Our target was an acyl-CoA-binding protein from Solimonas sp. K1W22B-7: MRTPPLFLLALMSDLKQIFEAAMSRLRLTGSRSAITQEQALRLHALHLQALHGDAASQRMTFADLDERSRHEAWIRLRGMSRDDAMRRYIAEVEDIFALQRRA

Our starting binder was this nanobody: QVQLQESGGGLVAAGGSLRLSCAASGNTLSIYAYGWYRQAPGKERELVASIADGQSPNYADSVKGRFTISRDNAKNTVYLAMASLKPEDTAVYYCAATPAYFGPGFRPGELDYQYWGQGTQVTVSS

Predicted structure:
Amino acid sequence: MRTPPLFLLALMSDLKQIFEAAMSRLRLTGSRSAITQEQALRLHALHLQALHGDAASQRMTFADLDERSRHEAWIRLRGMSRDDAMRRYIAEVEDIFALQRRA
Amino acid sequence: QVQLQESGGGLVAAGGSLRLSCAASGNTLSIYAYGWYRQAPGKERELVASIADGQSPNYADSVKGRFTISRDNAKNTVYLAMASLKPEDTAVYYCAATPAYFGPGFRPGELDYQYWGQGTQVTVSS
């Protein structure tokens, strides 16, 4: 029996469960060097898009540059469905671990 | 899936103490952070306290020195010990949790919390 990749499982089973498993995989690896700042911004934006859909009205002020960057990354995802955000999140996690195997 | 159930709310005189509990069930090993939020009538929901793996607890300025958040992983329970209560602390208190982790030092904002309890009323009388 072959083991399909996580994004194929997401198409064939409970997408939300696979999405939550991907989030757990990132945390439980314990590797702080496993994700870059850019990867973290993409994953965070995809997480917000998956949970809430499109970003709400533009904010006028931000507490710091990190908050501004996270919000801007989320805005760029406007129009992406919640399911697509989950699938892209899952795929990004798979890419991160594939790269770590090569390093 | 994670379910959260708050308990311990009630009516208490100003200056008194309460301890809120939040029991988590389901896939609790996935949870990175818990938060306590509160919402008074006519006000926006606000963070009271939060606790995340590998980080010191975080508190709103209005509750520092009076409230303590703690976590018992063996019991899958988060607590909010509230002392020196004031009428201004009157609100519905919500427990929230998230599996979301985006690197060391990530501190979840309200929108990052994926799971929410139904809330418990705390009323502080004069």

Residues are numbered sequentially along each chain, without an antibody numbering scheme. Every structure and binding effect we discuss was predicted by computer, and none was measured.

The site was mostly helical. The binder's CDR1 and CDR2 gathered around target R27, which formed a salt bridge with binder D53. The long CDR3 reached from target E20 and M23, across L43, H44 and H47, to H52 and W74. Each step began from the current lead, the best design up to that point.

## Step 1: L111G

We begin in CDR3, where L111G removed a side chain resting against target H52 and W74. This was predicted to be damaging. Glycine kept the backbone hydrogen bond to H52, so the lost nonpolar contact was probably the cost. Leucine stayed.

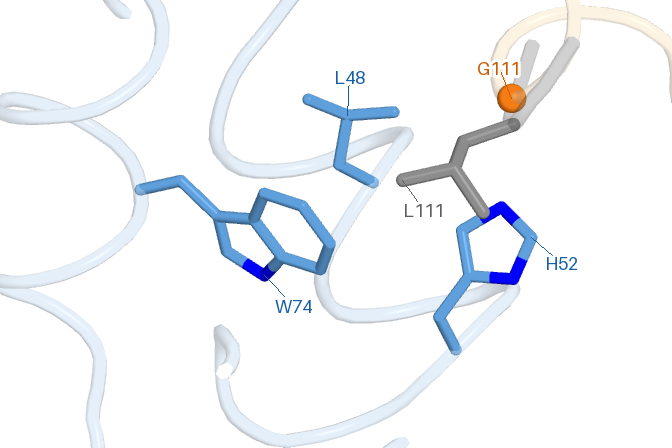
L111G beside target L48, H52 and W74, with the old side chain gray, the new residue orange and target residues blue. In every panel, a dashed line is a polar contact in that particular model; the description keeps to bonds found in a majority of the models.

## Step 2: S30N and F102W

S30 in CDR1 made a backbone hydrogen bond with target R27, while F102 in CDR3 lay against target L43, H44 and H47. With both mutations, the modelled interface deteriorated. Asparagine added target S24 and tryptophan reached R32 and Y89, but binder A100 and F106 lost contacts, perhaps through crowding. Neither mutation was kept.

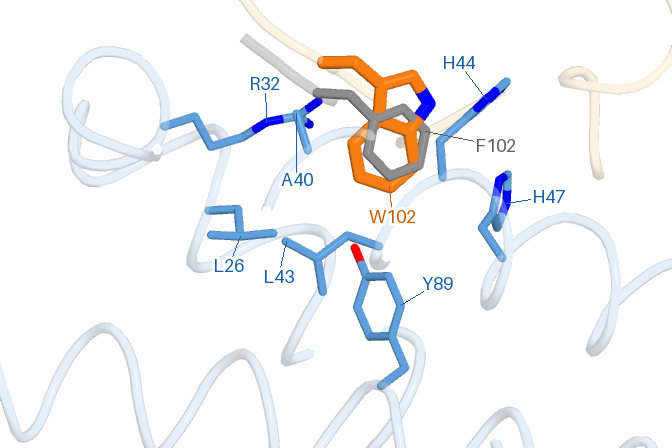
F102W among target R32, L43, H44, H47 and Y89.

## Step 3: L29E and F102Y

Here the same phenylalanine gained a hydroxyl, and CDR1's L29, whose backbone bonded to target R27, became glutamate. The pair was predicted to be advantageous and entered the current lead. Y102 hydrogen-bonded to target H47 and Y89 and also touched L26, plausibly suiting a partly polar pocket. E29 only grazed the target, but binder S30 and I31 gained hydrogen bonds, so either mutation could have contributed.

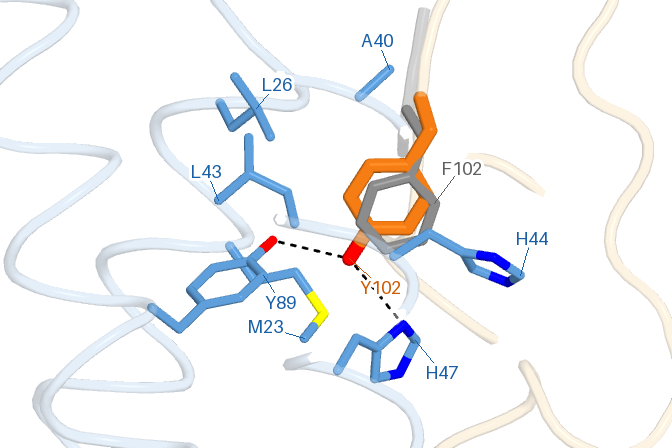
F102Y among target L26, L43, H44, H47 and Y89.

## Step 4: I31L

I31L reshaped a CDR1 residue that held target R27 through its backbone. The swap was predicted to be tolerated, without displacing the current lead. The bond survived, suggesting that side-chain branching mattered little here.

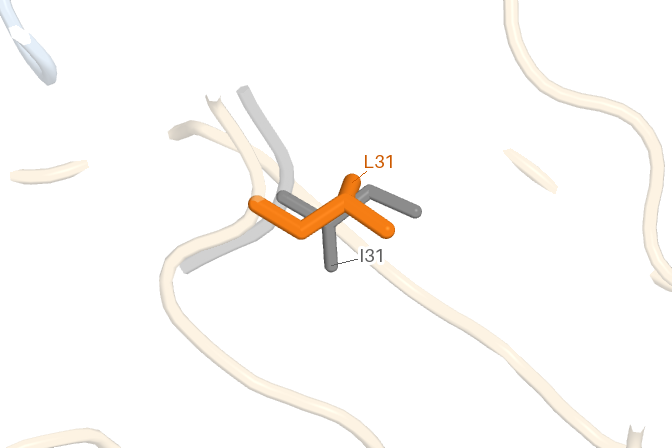
I31L, with no target residue close enough to draw.

## Step 5: Y102W

Next, tryptophan replaced the tyrosine bonded to target H47 and Y89. The modelled interface deteriorated sharply, and tyrosine stayed. The larger ring still touched both residues but bonded to neither, and it lost target L26. Aromatic bulk apparently could not replace a well-placed hydroxyl.

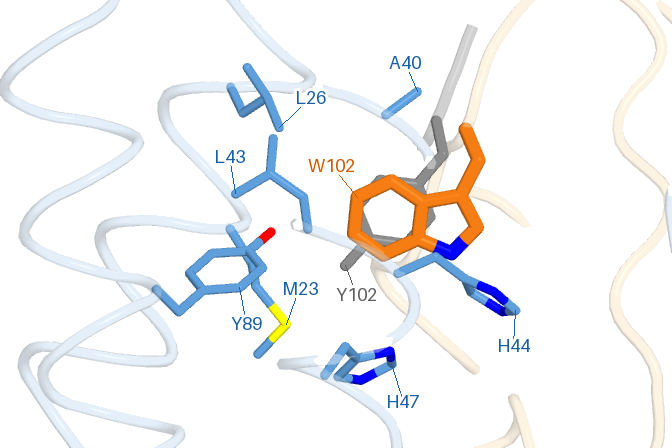
Y102W among target L26, H47 and Y89.

## Step 6: A100Q

A100Q lengthened a CDR3 side chain that only brushed target M23 and H47. It was expected to hurt and was dropped. Glutamine hydrogen-bonded to H47, but neighbouring binder Y101 lost target R27 and G30. Fitting the longer side chain may have disturbed the loop.

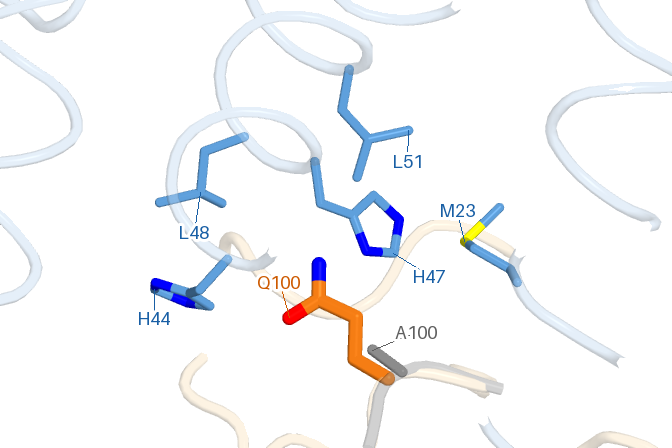
A100Q near target M23, H44 and H47.

## Step 7: N27R

In CDR1, N27R replaced an asparagine hydrogen-bonded to target S24. The predicted effect was neutral, and the current lead stood. Arginine found no lasting partner, which suggests that the original bond was dispensable.

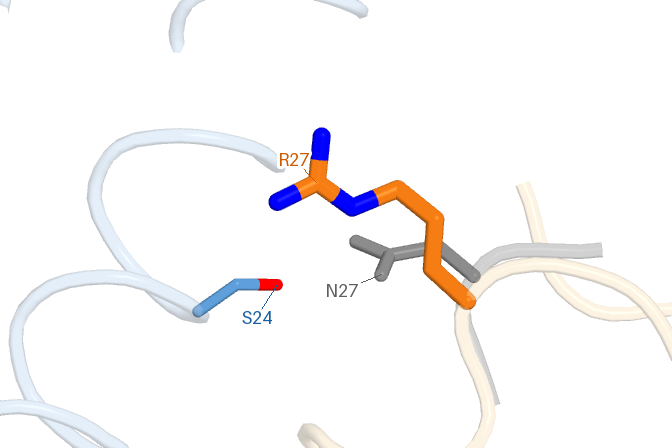
N27R beside target S24.

## Step 8: P99S and Y101W

Within CDR3, P99 rested on target M23, and Y101 on target R27 and G30. The modelled interface improved with these mutations, and both were carried forward. Serine made only glancing contacts, while tryptophan kept tyrosine's partners and added target L26, S31 and I35. Its broader ring probably covered this surface better, although removing proline's constraint may also have mattered.

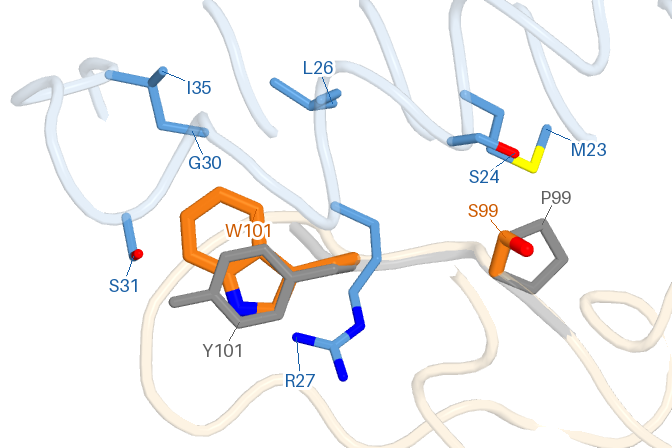
Y101W and P99S near target M23, L26, R27, G30, S31 and I35.

## Step 9: E29V and Y102N

Valine replaced E29, which scarcely met target L28, and asparagine replaced Y102 in the pocket by target H47 and Y89. Together they were predicted to be severely damaging, and both were discarded. V29 made a backbone bond to target R27, but N102 held only target A40. Asparagine was probably too short to span the pocket, though its effect was not isolated.

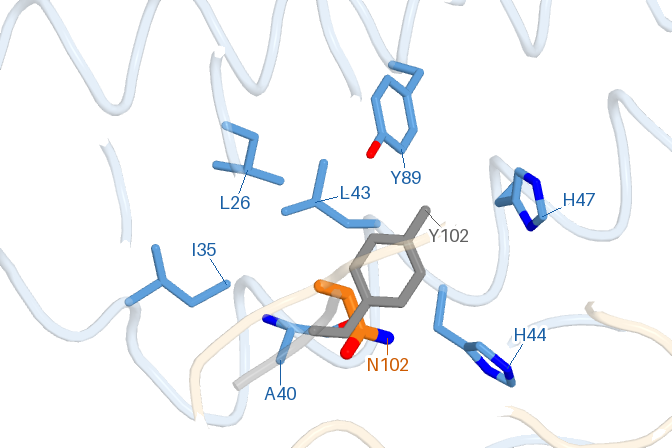
Y102N among target A40, L43, H47 and Y89.

## Step 10: A100G

A100G removed the methyl group from the alanine lying loosely by target M23 and H47. This was expected to help, and glycine joined the current lead. Its contacts remained faint, while binder N27 regained its bond to target S24. Contacts explain little here; glycine may have let the loop settle more comfortably.

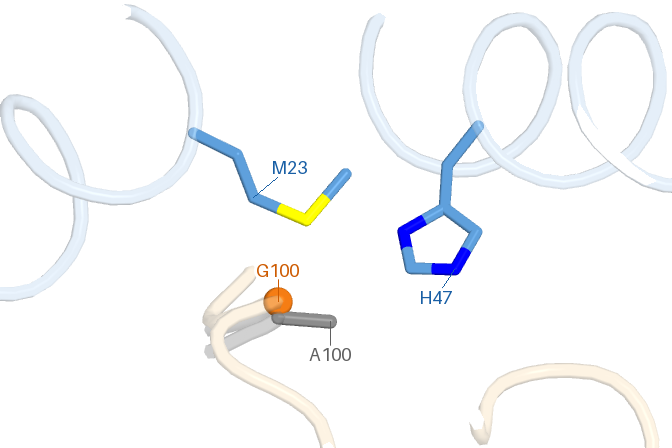
A100G near target M23 and H47.

## Step 11: Y102L

Y102L put an aliphatic side chain in place of the ring bonded to target H47 and Y89. The predicted damage was large, so tyrosine remained. Leucine touched only target L43 and H44, suggesting that hydrophobicity without reach or a polar tip was insufficient.

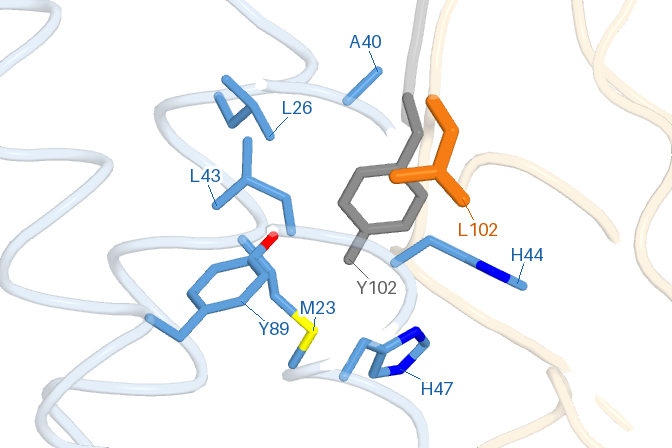
Y102L among target L43, H44, H47 and Y89.

## Step 12: G100W

Now tryptophan replaced the glycine that skimmed target M23 and H47. The modelled interface deteriorated, and glycine was retained. Tryptophan lay against target H47, L48 and L51, but the binder shifted and CDR1 lost its bonds to target S24. Local gains apparently came at the expense of the overall fit.

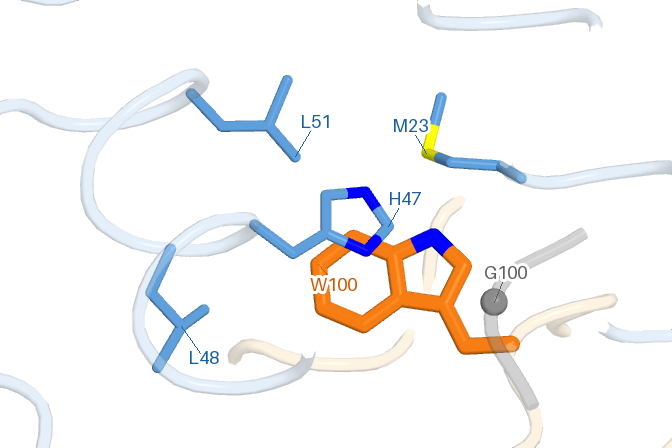
G100W near target H47, L48 and L51.

## Step 13: L111Y

L111Y introduced a ring where leucine met target H52 and W74. It was predicted to be tolerated but no better, so leucine stayed. Tyrosine preserved both contacts and the backbone bond, suggesting that either sizeable side chain could cover this patch.

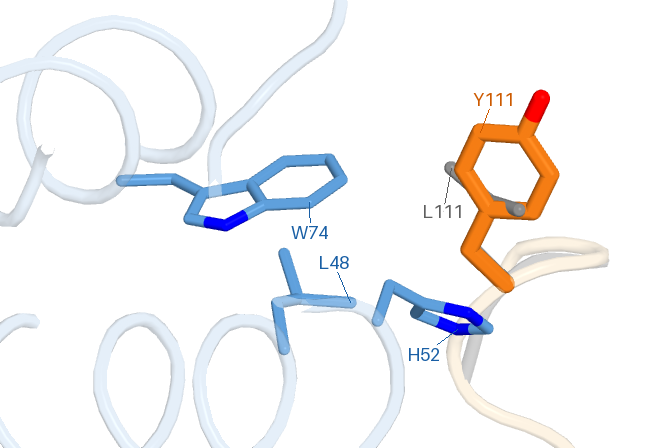
L111Y beside target L48, H52 and W74.

## Step 14: Y102F and Y115H

Two CDR3 tyrosines changed: Y102, bonded to target H47 and Y89, and Y115, bonded to target E20. The combination was expected to hurt and was set aside. Phenylalanine occupied the pocket without hydrogen bonds, and histidine hardly reached E20. Either missing hydroxyl could have been responsible.

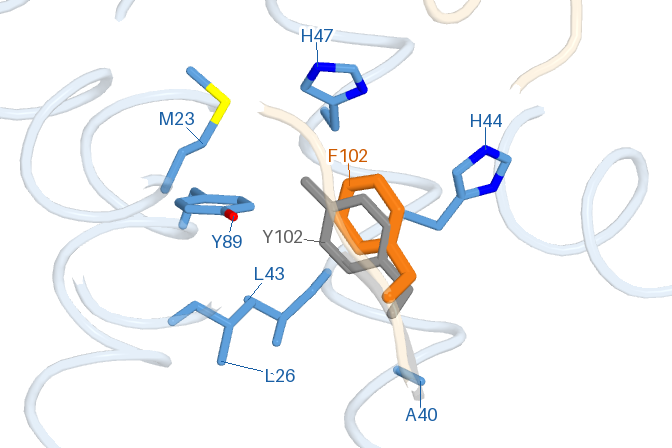
Y102F among target L43, H44, H47 and Y89.

## Step 15: G100F and Y102W

This step enlarged both the glycine near target M23 and H47 and the tyrosine bonded to H47 and Y89. The modelled interface deteriorated greatly, leaving the current lead in place. F100 settled against target H44 and H47, while W102 moved toward target R32, A40, L41 and R70. The two rings may have competed for room.

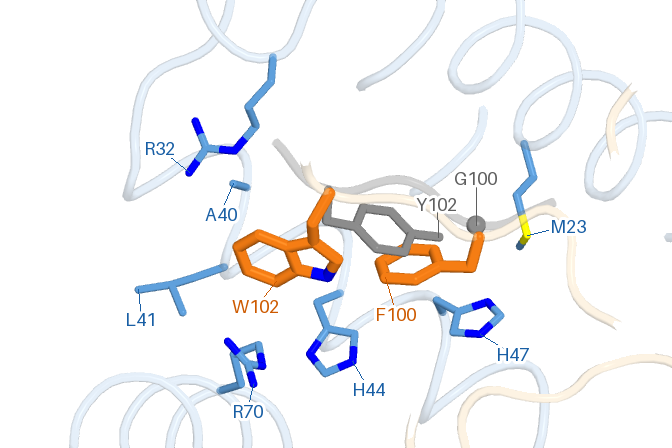
G100F and Y102W among target R32, A40, L41, H44, H47 and R70.

## Step 16: Y113W and Y115I

At the end of CDR3, Y113 grazed target L51 and Y115 bonded to target E20. Mutating both was predicted to be damaging, and neither change was adopted. Tryptophan remained peripheral, while isoleucine made no persistent contact. Losing a hydrogen-bond donor for the E20 carboxylate was a likely, though unproven, cause.

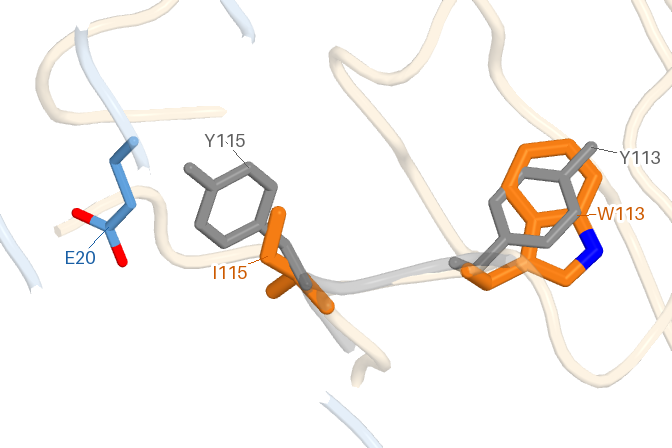
Y113W and Y115I with target E20.

## Step 17: G100L and Y102W

Leucine replaced the glycine beside target M23 and H47, and tryptophan again replaced the pocket tyrosine. This pair was expected to hurt badly and was dropped. L100 leaned on target H44 and H47; W102 made a backbone bond to target R32 but lost H47 and Y89. Bulk at position 100 may have helped push the ring aside.

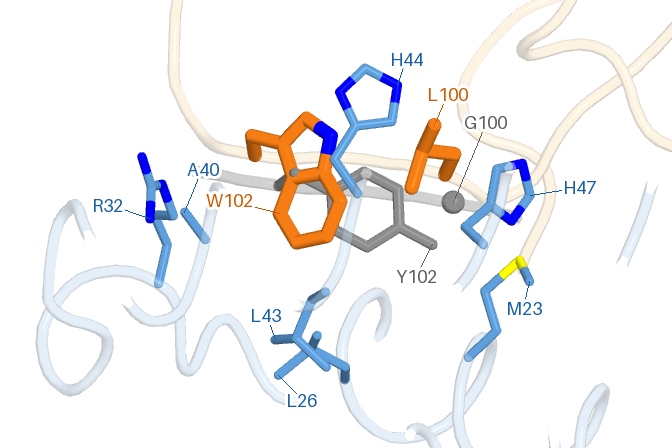
G100L and Y102W among target R32, A40, L43, H44 and H47.

## Step 18: G100N and Y102F

Asparagine replaced the same lightly contacting glycine, while Y102 lost the hydroxyl linking it to target H47 and Y89. The modelled interface deteriorated steeply, and neither mutation survived. N100 bonded to H47, but F102 lost Y89 and binder D112 lost its backbone bond to H47. The new polar contact apparently could not compensate.

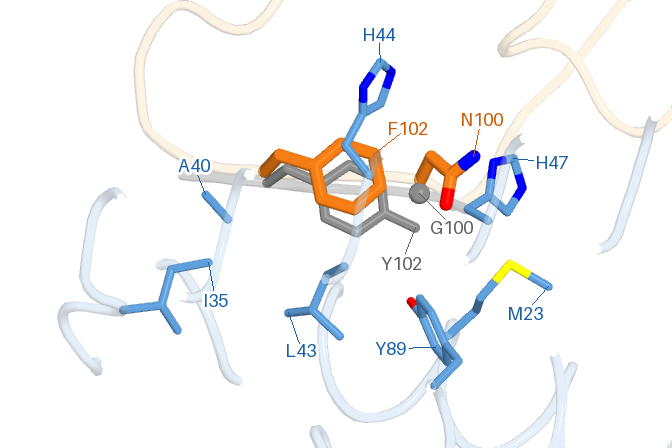
G100N and Y102F among target L43, H44, H47 and Y89.

## The final design

The best design carried L29E, P99S, A100G, Y101W and F102Y, and its confidently predicted interface was greatly improved over the start: QVQLQESGGGLVAAGGSLRLSCAASGNTESIYAYGWYRQAPGKERELVASIADGQSPNYADSVKGRFTISRDNAKNTVYLAMASLKPEDTAVYYCAATSGWYGPGFRPGELDYQYWGQGTQVTVSS

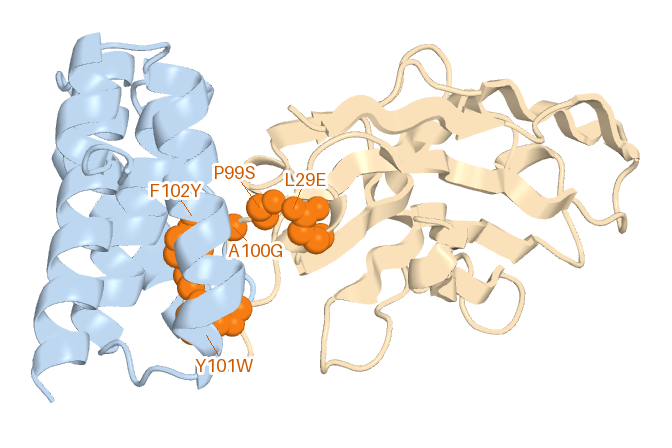
The final complex, with the target pale blue, the binder pale orange and side chains differing from the start as orange spheres.

So what did this target want? Above all, the predictions favored tyrosine at binder position 102, with its ring against target L26, L43 and H44 and its hydroxyl positioned for hydrogen bonding in the H47 and Y89 pocket. They favored glycine at 100, and tryptophan at 101 in company with serine at 99.

Around that core, they favored leucine or tyrosine at binder position 111 to cover target H52 and W74, and probably tyrosine at 115 for target E20. CDR1 backbone bonds and the D53 salt bridge held target R27 in the final model, although D53 was never varied.

The predictions argued against replacing Y102, stripping the side chain from 111, or enlarging 100, where new contacts repeatedly came with losses elsewhere.